Biochemist: A phenylalanine on a strand, with a methionine, a leucine and several charged residues nearby, marks this site on a bacterial DUF1573 domain-containing protein. The binder is an antibody Fv.

Target: MTQFSQAVVAWGNPDFKAAVKCDIEQLSVNELPLQQGLRNGSVALDDDIQAMILNVQESDTSIRVKAGIFYKSIIAGCSCADDPTPVDEVDEHCEVQININKASGEATITLLQD

Starting Fv: VH: QVQLQESGPGLVAPSQSLSITCTVSGFSLSDDYINWVRQPPGKGLEWLGMIKKNGRTRYNSALKSRLSISKDNSKSQVFLKMNSLHTDDTARYYCARDWNVYTLYWGQGTTLTVSS VL: DIVLTQSPASLSASVGETVTITCRASGNDVGVSAWYQQKQGKSPQLLVYYVDNLADGVPSRFSGSGSGTQYSLKINSLQPDDFGSYYCQHGDLSRHTFGGGTKLEIK

Here is the predicted structure of the unmutated complex.
Amino acid sequence: MTQFSQAVVAWGNPDFKAAVKCDIEQLSVNELPLQQGLRNGSVALDDDIQAMILNVQESDTSIRVKAGIFYKSIIAGCSCADDPTPVDEVDEHCEVQININKASGEATITLLQD
Amino acid sequence: QVQLQESGPGLVAPSQSLSITCTVSGFSLSDDYINWVRQPPGKGLEWLGMIKKNGRTRYNSALKSRLSISKDNSKSQVFLKMNSLHTDDTARYYCARDWNVYTLYWGQGTTLTVSS
Amino acid sequence: DIVLTQSPASLSASVGETVTITCRASGNDVGVSAWYQQKQGKSPQLLVYYVDNLADGVPSRFSGSGSGTQYSLKINSLQPDDFGSYYCQHGDLSRHTFGGGTKLEIK
Repeated sequence: MTQFSQAVVAWGNPDFKAAVKCDIEQLSVNELPLQQGLRNGSVALDDDIQAMILNVQESDTSIRVKAGIFYKSIIAGCSCADDPTPVDEVDEHCEVQININKASGEATITLLQD
Repeated sequence: QVQLQESGPGLVAPSQSLSITCTVSGFSLSDDYINWVRQPPGKGLEWLGMIKKNGRTRYNSALKSRLSISKDNSKSQVFLKMNSLHTDDTARYYCARDWNVYTLYWGQGTTLTVSS
Repeated sequence: DIVLTQSPASLSASVGETVTITCRASGNDVGVSAWYQQKQGKSPQLLVYYVDNLADGVPSRFSGSGSGTQYSLKINSLQPDDFGSYYCQHGDLSRHTFGGGTKLEIK
């Protein structure tokens, strides 16, 4: 389960958005649905992620966060041994919903299509 | 409270080099990108470049050969260097926090005059 | 590289009028838009980010809209403090681009 420890500690404080942004930006392709969110490339990268917090809603047991995720991908293809071409990175953007359990800090992350 | 403060030489002769320092507070340079933007008198905004949280840089392609951006995270400082100054490099120079992609939070800017 | 075409370049209007400034991007990419206000002698200030989100402290008479390559800033019921320059901006992890600006002057 993905852990949003900084966000839970910061809940109720002015720093909450910065904390949840920091938690998102430390995640990998194994934790964020970046591969499913691709528009331009074929292989998602997770070494240059920037998150934008768009909406925060509270329920009794959880915090629901909508975020825009900006990241990089590459266009992977077949490379012949005698033509090694450098792989160009391309920009990507997707939106996610993050549901954070207030007590545990564990979260689920869902790709938003609209 | 987030603050960005630019400081530079004010007046420089043509062909010399510019060094401007942006000192930040209220956030860490390891968490955010910093952008440099300039505005010539009476004209619009021109993006110069950025330094990412991991220290990688991107530059305006038209100016890339003359620009260098670096930072010192421990001092909370970002540096813009520009070589081979021309009189049309006269402008107000801003550093800006890129906290939320596209959402630049600007310093006050510092004026550079390149006088021939 | 994306180019932003902002229109009009200048605009005269009276207090109480409603105005719209437009910005067109040259390509349909993954970046999104923002809008900045710059008063004479001051640094730019964020008004709208992520197309239609108001920055903190911005009055609700400002609104952003748009999709694809077309973006707009609307100012309802102009106040004296609204006169100045406005810039659209488009950006991603690699670069930022600004529109040419709109000078909004009192009629």

Structural biologist: All structures and outcomes here are computed, not measured. Antibody residues carry H: or L: for heavy or light chain and are numbered sequentially along each. Unprefixed residues, like that phenylalanine, F70, are the target's. Each trial builds on the best design so far, the baseline.

Biochemist: Which binds more tightly, the starting design or a variant with L:V30T and L:L93F?

Structural biologist: The starting design, by prediction, so it stays. In CDR-L1, threonine gives up valine's packing on R39, D91, E92 and H93. In CDR-L3, phenylalanine keeps leucine's contacts with D48, F70, Y71 and K72 and adds Q50 and D91, but touching more need not mean fitting better.

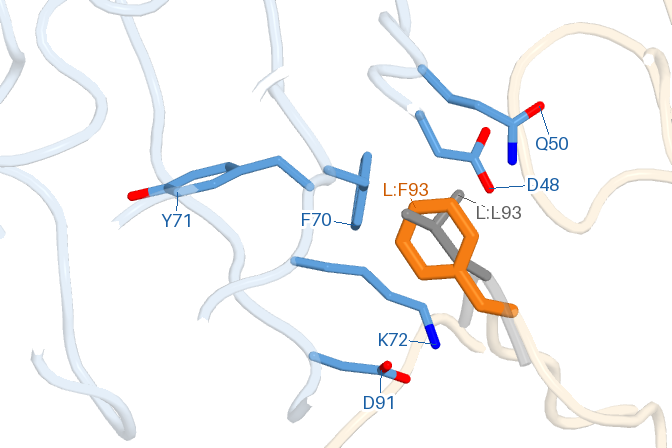
L:L93F near D48, F70 and K72, with the old side chain gray, the new one orange and target residues blue. Dashes in these pictures mark polar contacts in a single prediction; the description keeps to bonds found in a majority of the models.

Biochemist: What do H:R58M and L:Y50N do to affinity?

Structural biologist: Predicted affinity falls sharply. Methionine removes a positive charge near K72, while asparagine replaces a CDR-L2 tyrosine that lies against M52, L54 and F70 and hydrogen-bonds to H93 and E95. The variant cannot be placed reliably, so I can only infer that a small polar residue covers that hydrophobic patch poorly.

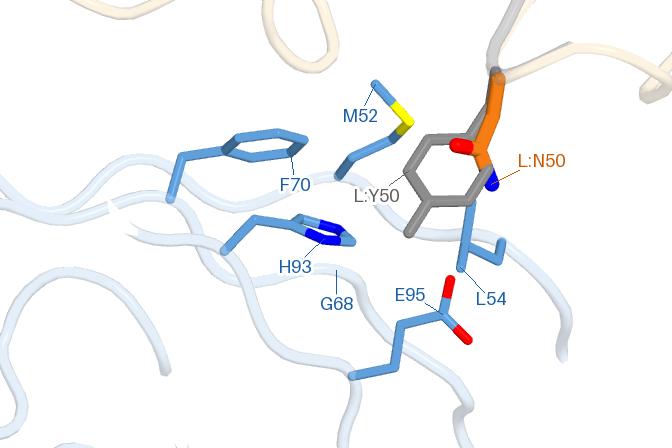
L:Y50N with M52, L54, F70, H93 and E95.

Biochemist: Could H:D31Y with H:T103L cost some grip?

Structural biologist: No, the modelled grip stays about the same, and neither is kept. Position H:31 only grazes E25 either way, and H:103 loses a marginal contact with M52. Elsewhere, CDR-H3 gains hydrogen bonds to K21 and Q50 without evident benefit.

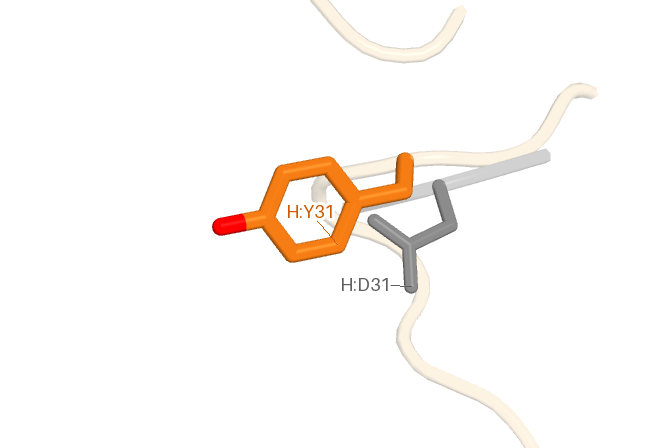
H:D31Y, with no target residue near enough to draw.

Biochemist: Would H:Y33R, L:V30Y, L:Y50F and L:D92M help or hurt?

Structural biologist: They are predicted to hurt badly. The substitutions remove the tyrosine hydroxyls through which H:Y33 can bond to D48, and L:Y50 to H93 and E95. No trustworthy bound arrangement emerges, so the new contacts are unknown and I cannot apportion blame.

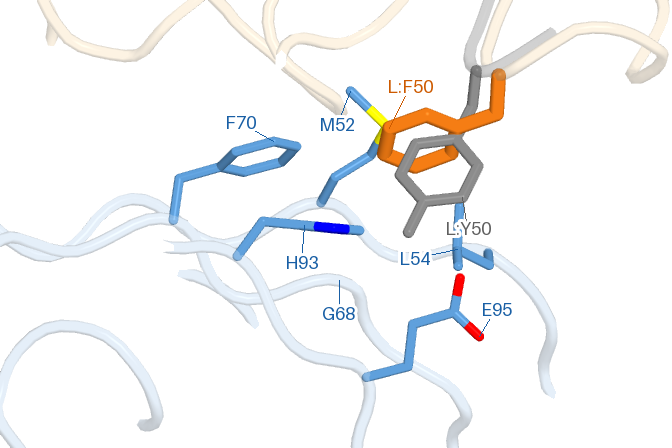
L:Y50F laid onto the earlier design's pose, beside M52, F70, H93 and E95.

Biochemist: Do H:N100A and L:D92T reduce affinity?

Structural biologist: No, they raise predicted affinity, and both enter the baseline. L:D92 sits against another acid, D91, whereas neutral threonine hydrogen-bonds to it, plausibly turning repulsion into attraction. In CDR-H3, alanine keeps asparagine's contact with M52, and H:Y102 now meets that methionine too. Either substitution could supply the gain.

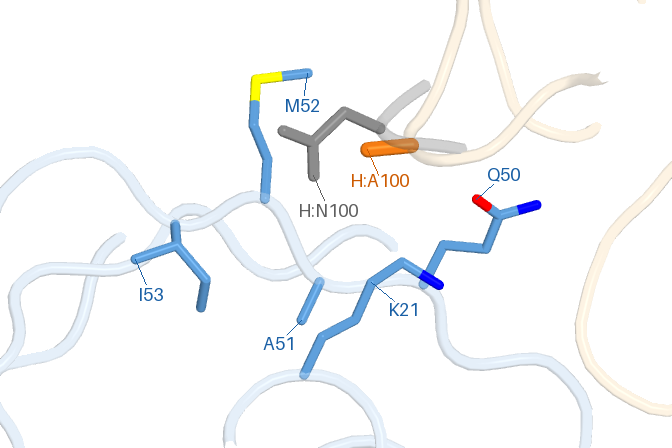
H:N100A beside K21, Q50 and M52.

Biochemist: Is the version with L:V32F and L:N53Y a better binder than the baseline?

Structural biologist: Yes, it is predicted to be, and both are carried forward. Phenylalanine retains valine's contact with F70 and also reaches H93. Tyrosine rests on L54, which asparagine hardly reaches. The rings probably bury more of the exposed strand surface, though their contributions are not separated.

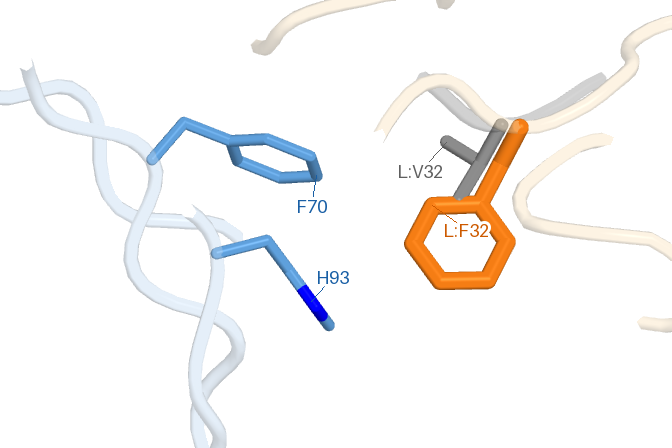
L:V32F with F70 and H93.

Biochemist: Which holds tighter, that baseline or a variant with H:W99M, L:V30H, L:Y50W and L:L93N?

Structural biologist: The baseline, by a wide predicted margin. Methionine only brushes K21, where H:W99 packs, and histidine trades valine's packing for a backbone hydrogen bond to H93. L:W50 still bonds to E95 but loses M52 and H93, while L:N93 loses D48, Y71 and K72. The accumulated loss of packing is a likely cause.

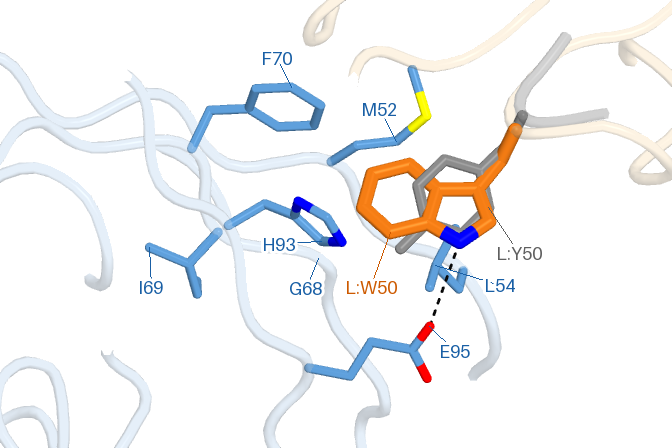
L:Y50W among M52, L54, F70, H93 and E95.

Biochemist: How do H:Y33D and L:V30R affect affinity?

Structural biologist: There is no discernible predicted effect, so the baseline stands. Aspartate loses tyrosine's bond to D48 and puts like charges together, though it bonds to Q50. Arginine leaves valine's contacts and approaches positively charged R39. The contacts don't explain why this costs so little.

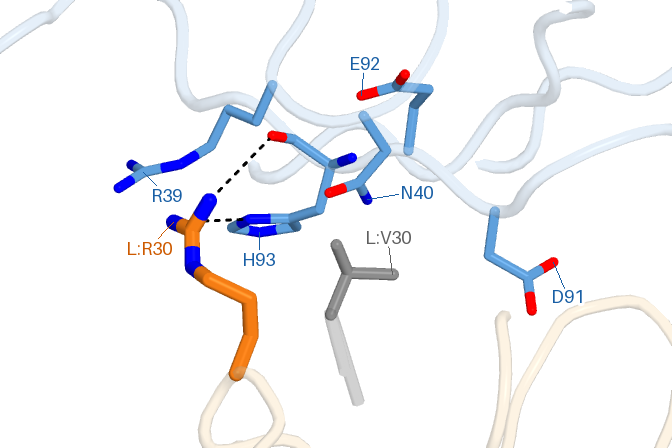
L:V30R with R39, N40, D91, E92 and H93.

Biochemist: Could H:D32Y, H:W99D, H:V101I and L:V30R loosen the grip?

Structural biologist: No, the computed grip tightens, and all four join the baseline. H:Y32 packs against K21, which the old aspartate scarcely reaches, as H:99 largely lets go of it. Isoleucine spans M52 and F70, where valine meets only F70. Arginine now hydrogen-bonds to N40, and H:D98 gains a bond to Q50. Fuller hydrophobic coverage may contribute, but no substitution earns the credit alone.

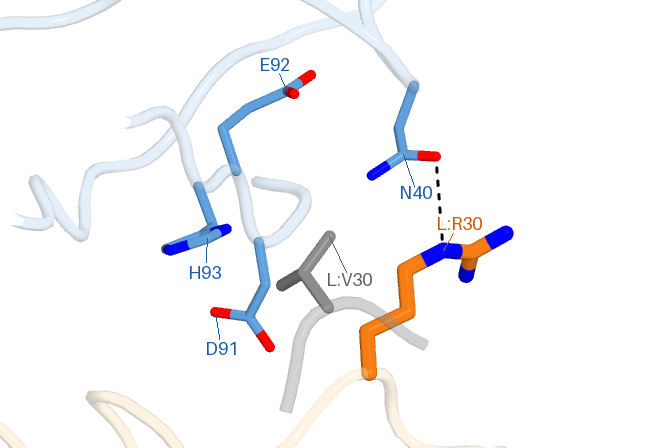
L:V30R with N40, D91, E92 and H93.

Biochemist: Would H:Y32I with L:R30T help or hurt the interaction?

Structural biologist: Hurt, according to the prediction. Isoleucine loses the contact with K21, perhaps because a flat ring suits lysine's long hydrocarbon stem better. Threonine touches D91 instead of bonding to N40, and the bond from H:D98 to Q50 disappears too.

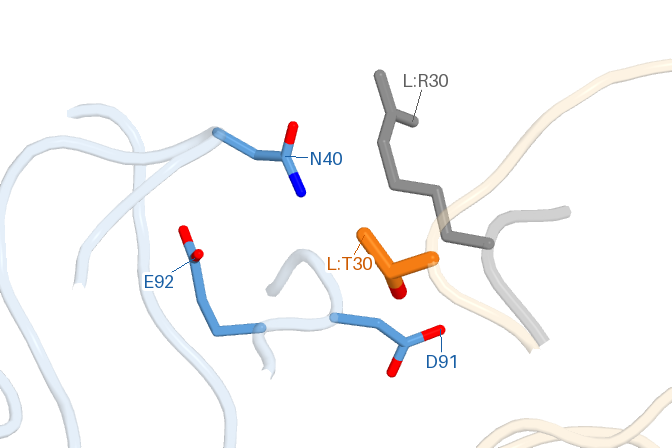
L:R30T near N40, D91 and E92.

Biochemist: Do L:Y50M and L:Y53I lower affinity?

Structural biologist: No, predicted affinity stays about level, and the baseline keeps its tyrosines. Methionine holds M52 and F70 but loses L54 and the bonds to H93 and E95, while isoleucine only skims L54. I infer that those bonds are dispensable when a flexible hydrophobic side chain still covers M52 and F70.

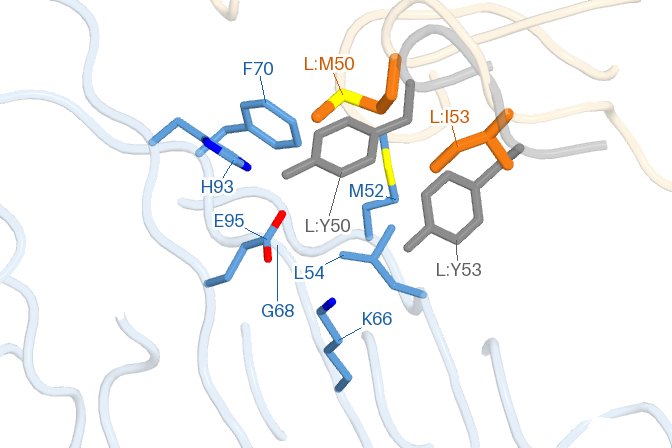
L:Y50M and L:Y53I with M52, L54, F70, H93 and E95.

Biochemist: Does L:R30F with L:T92V make a better binder?

Structural biologist: No, it is predicted to be on par, and is not adopted. Phenylalanine lies against N40 without arginine's hydrogen bond. Valine packs against D91, which threonine by now only brushes, and H:R56 gains a salt bridge to D47. Neither substituted position seems to require a polar side chain.

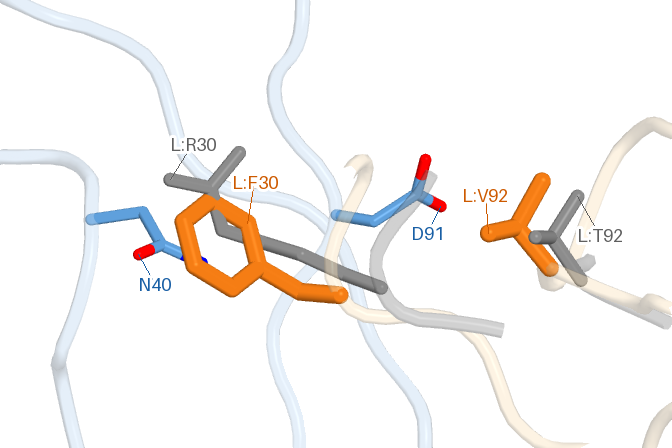
L:R30F and L:T92V beside N40 and D91.

Biochemist: Compare H:K52R, H:K53P, H:D99T and L:Y50W together with the baseline. Which binds more tightly?

Structural biologist: The baseline is predicted to, by far. There, H:K52 forms a salt bridge with D48, while H:K53 pairs with E25 and bonds to the I49 backbone. Proline can do neither and may distort CDR-H2, and tryptophan may fit poorly at L:50. H:D99 has little contact to lose. This is inference, since the variant's placement is too uncertain to read.

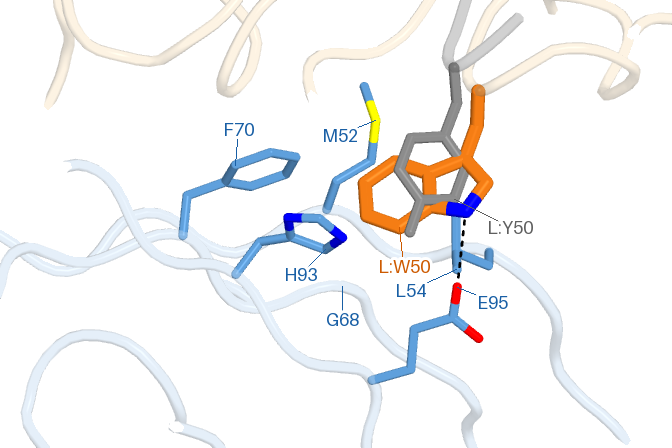
L:Y50W with M52, L54, G68, F70, H93 and E95.

Biochemist: What is the effect of H:I101A with H:Y102I?

Structural biologist: Predicted affinity decreases. Alanine still meets F70 but no longer reaches M52, while H:102 contacts M52 with either side chain. The H:D98 bond to Q50 and the L:R30 packing against N40 also go. Smaller side chains probably leave CDR-H3 less snugly seated.

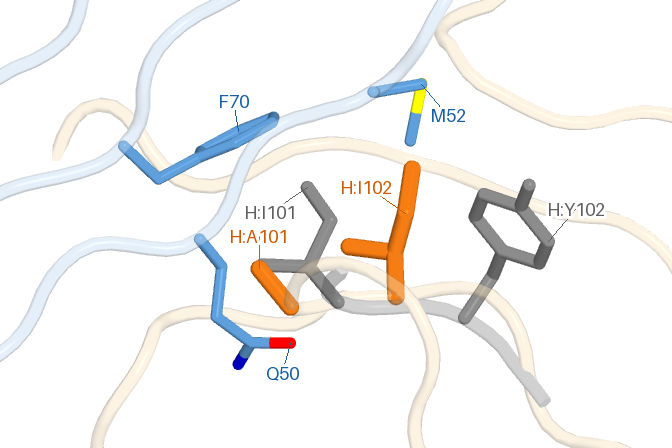
H:I101A and H:Y102I beside Q50, M52 and F70.

Biochemist: Could H:R56H and L:R30G weaken the hold?

Structural biologist: No, the modelled hold is much as before, and the baseline is unchanged. The H:R56 salt bridge to D47 and the L:R30 bond to N40 both vanish, and neither replacement makes a lasting contact. Those interactions may add little because water competes well for such polar groups.

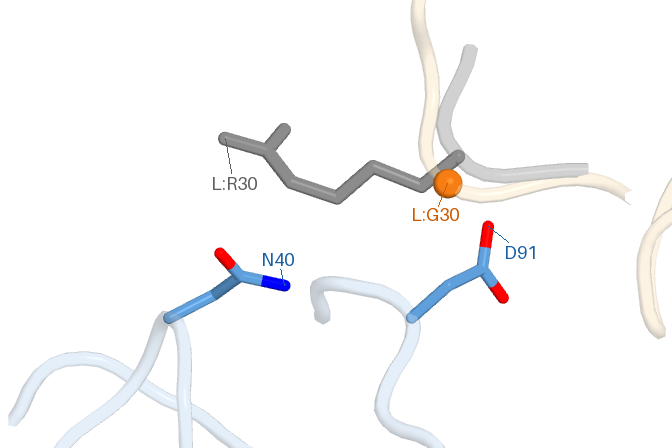
L:R30G near N40 and D91.

Biochemist: Would H:Y33E, H:A100V, L:R30Y and L:Y50F help or hurt?

Structural biologist: Hurt, and greatly, in the prediction. Glutamate puts a negative charge by D48 in place of a hydrogen bond. Valine loses alanine's contacts with Q50 and M52, L:F50 retains only M52, and L:Y30 touches N40 without bonding. The antibody shifts, also losing interactions with K21 and I49. Repulsion or crowding could drive that, but the causes are entangled.

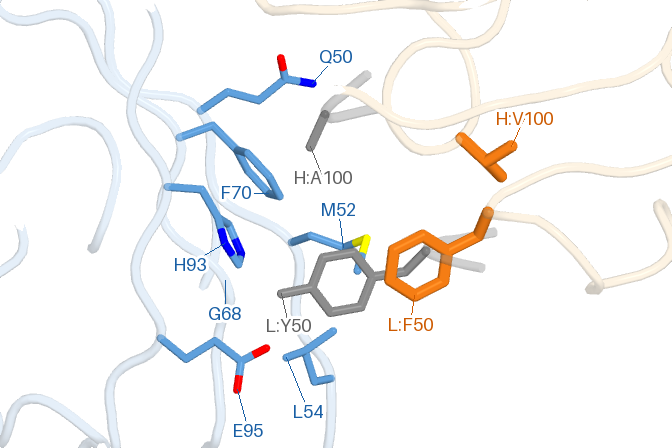
L:Y50F and H:A100V with Q50, M52, F70, H93 and E95.

Biochemist: Do L:D56Q and L:L93Y reduce affinity?

Structural biologist: Yes, they reduce predicted affinity. Glutamine loses a faint contact with K17. Tyrosine adds hydrogen bonds to D48 but gives up leucine's contact with Y71, and the bonds from H:A100 to Q50 and L:S94 to K72 break. As with phenylalanine earlier, a ring may be too bulky here.

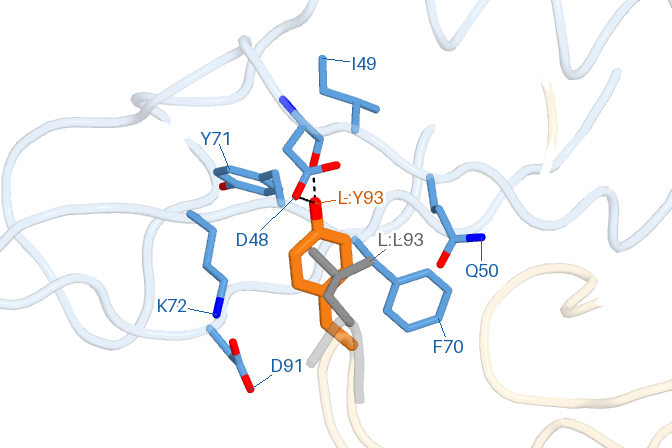
L:L93Y among D48, Q50, F70, Y71 and K72.

Biochemist: Is the variant with L:Y49W and L:Y50G a better binder?

Structural biologist: No, it is predicted to be far poorer. Framework position L:49 moves from M52 to L54, and glycine keeps none of the L:Y50 contacts. L:F32 picks up M52, but H:D98 loses its bond to Q50. Uncovering the hydrophobic patch is the likely cost.

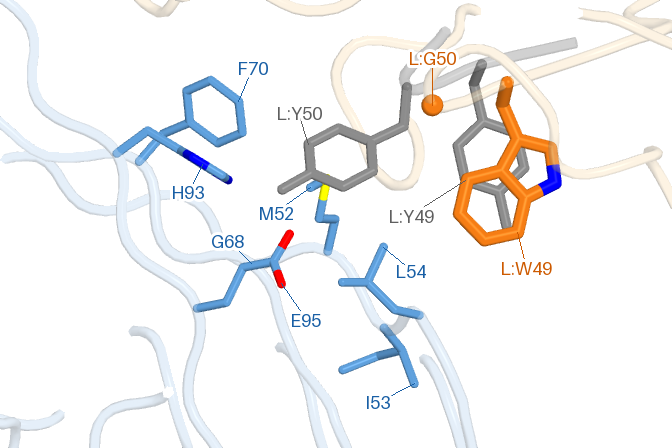
L:Y50G and L:Y49W with M52, L54, F70, H93 and E95.

Biochemist: Which design comes out best overall?

Structural biologist: The baseline carrying H:D32Y, H:W99D, H:N100A, H:V101I, L:V30R, L:V32F, L:N53Y and L:D92T. It is predicted to bind far better than the start, with a confidently modelled interface.

Its sequence: VH: QVQLQESGPGLVAPSQSLSITCTVSGFSLSDYYINWVRQPPGKGLEWLGMIKKNGRTRYNSALKSRLSISKDNSKSQVFLKMNSLHTDDTARYYCARDDAIYTLYWGQGTTLTVSS VL: DIVLTQSPASLSASVGETVTITCRASGNDRGFSAWYQQKQGKSPQLLVYYVDYLADGVPSRFSGSGSGTQYSLKINSLQPDDFGSYYCQHGTLSRHTFGGGTKLEIK

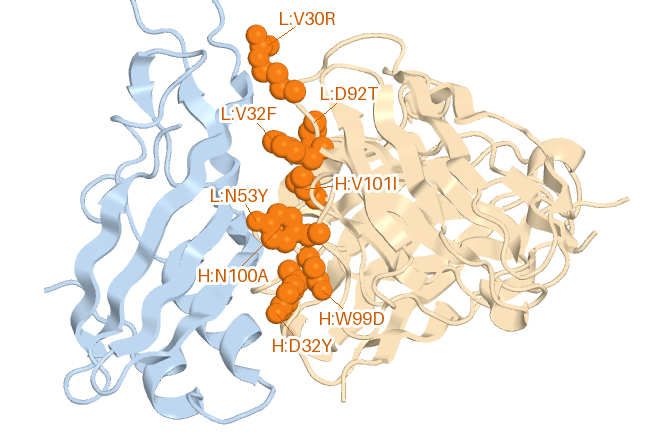
The final complex, with the target pale blue, the binder pale orange and side chains that differ from the start as orange spheres.

Biochemist: So what does this target want from a binder?

Structural biologist: The predictions favor close hydrophobic coverage of M52, L54 and F70. That comes from small H:A100 beside larger H:I101 and H:Y102, aromatics at L:32, L:49 and L:53, and leucine at L:93. At L:50 they favor tyrosine, with methionine apparently tolerated.

Around that patch, the favored design has H:Y32 against K21, lysines at H:52 and H:53 facing D48 and E25, hydrogen bonds from CDR-H3 to Q50, and a neutral L:92 beside D91. Positions L:30 and H:56 look permissive.

Because substitutions come in groups, the warnings are provisional. The predictions disfavor designs that shrink H:101 and H:102, put proline at H:53, or put a ring or asparagine at L:93. Above all, they favor preserving the fit at L:50, since every variant with glycine, asparagine, phenylalanine or tryptophan there fares far worse.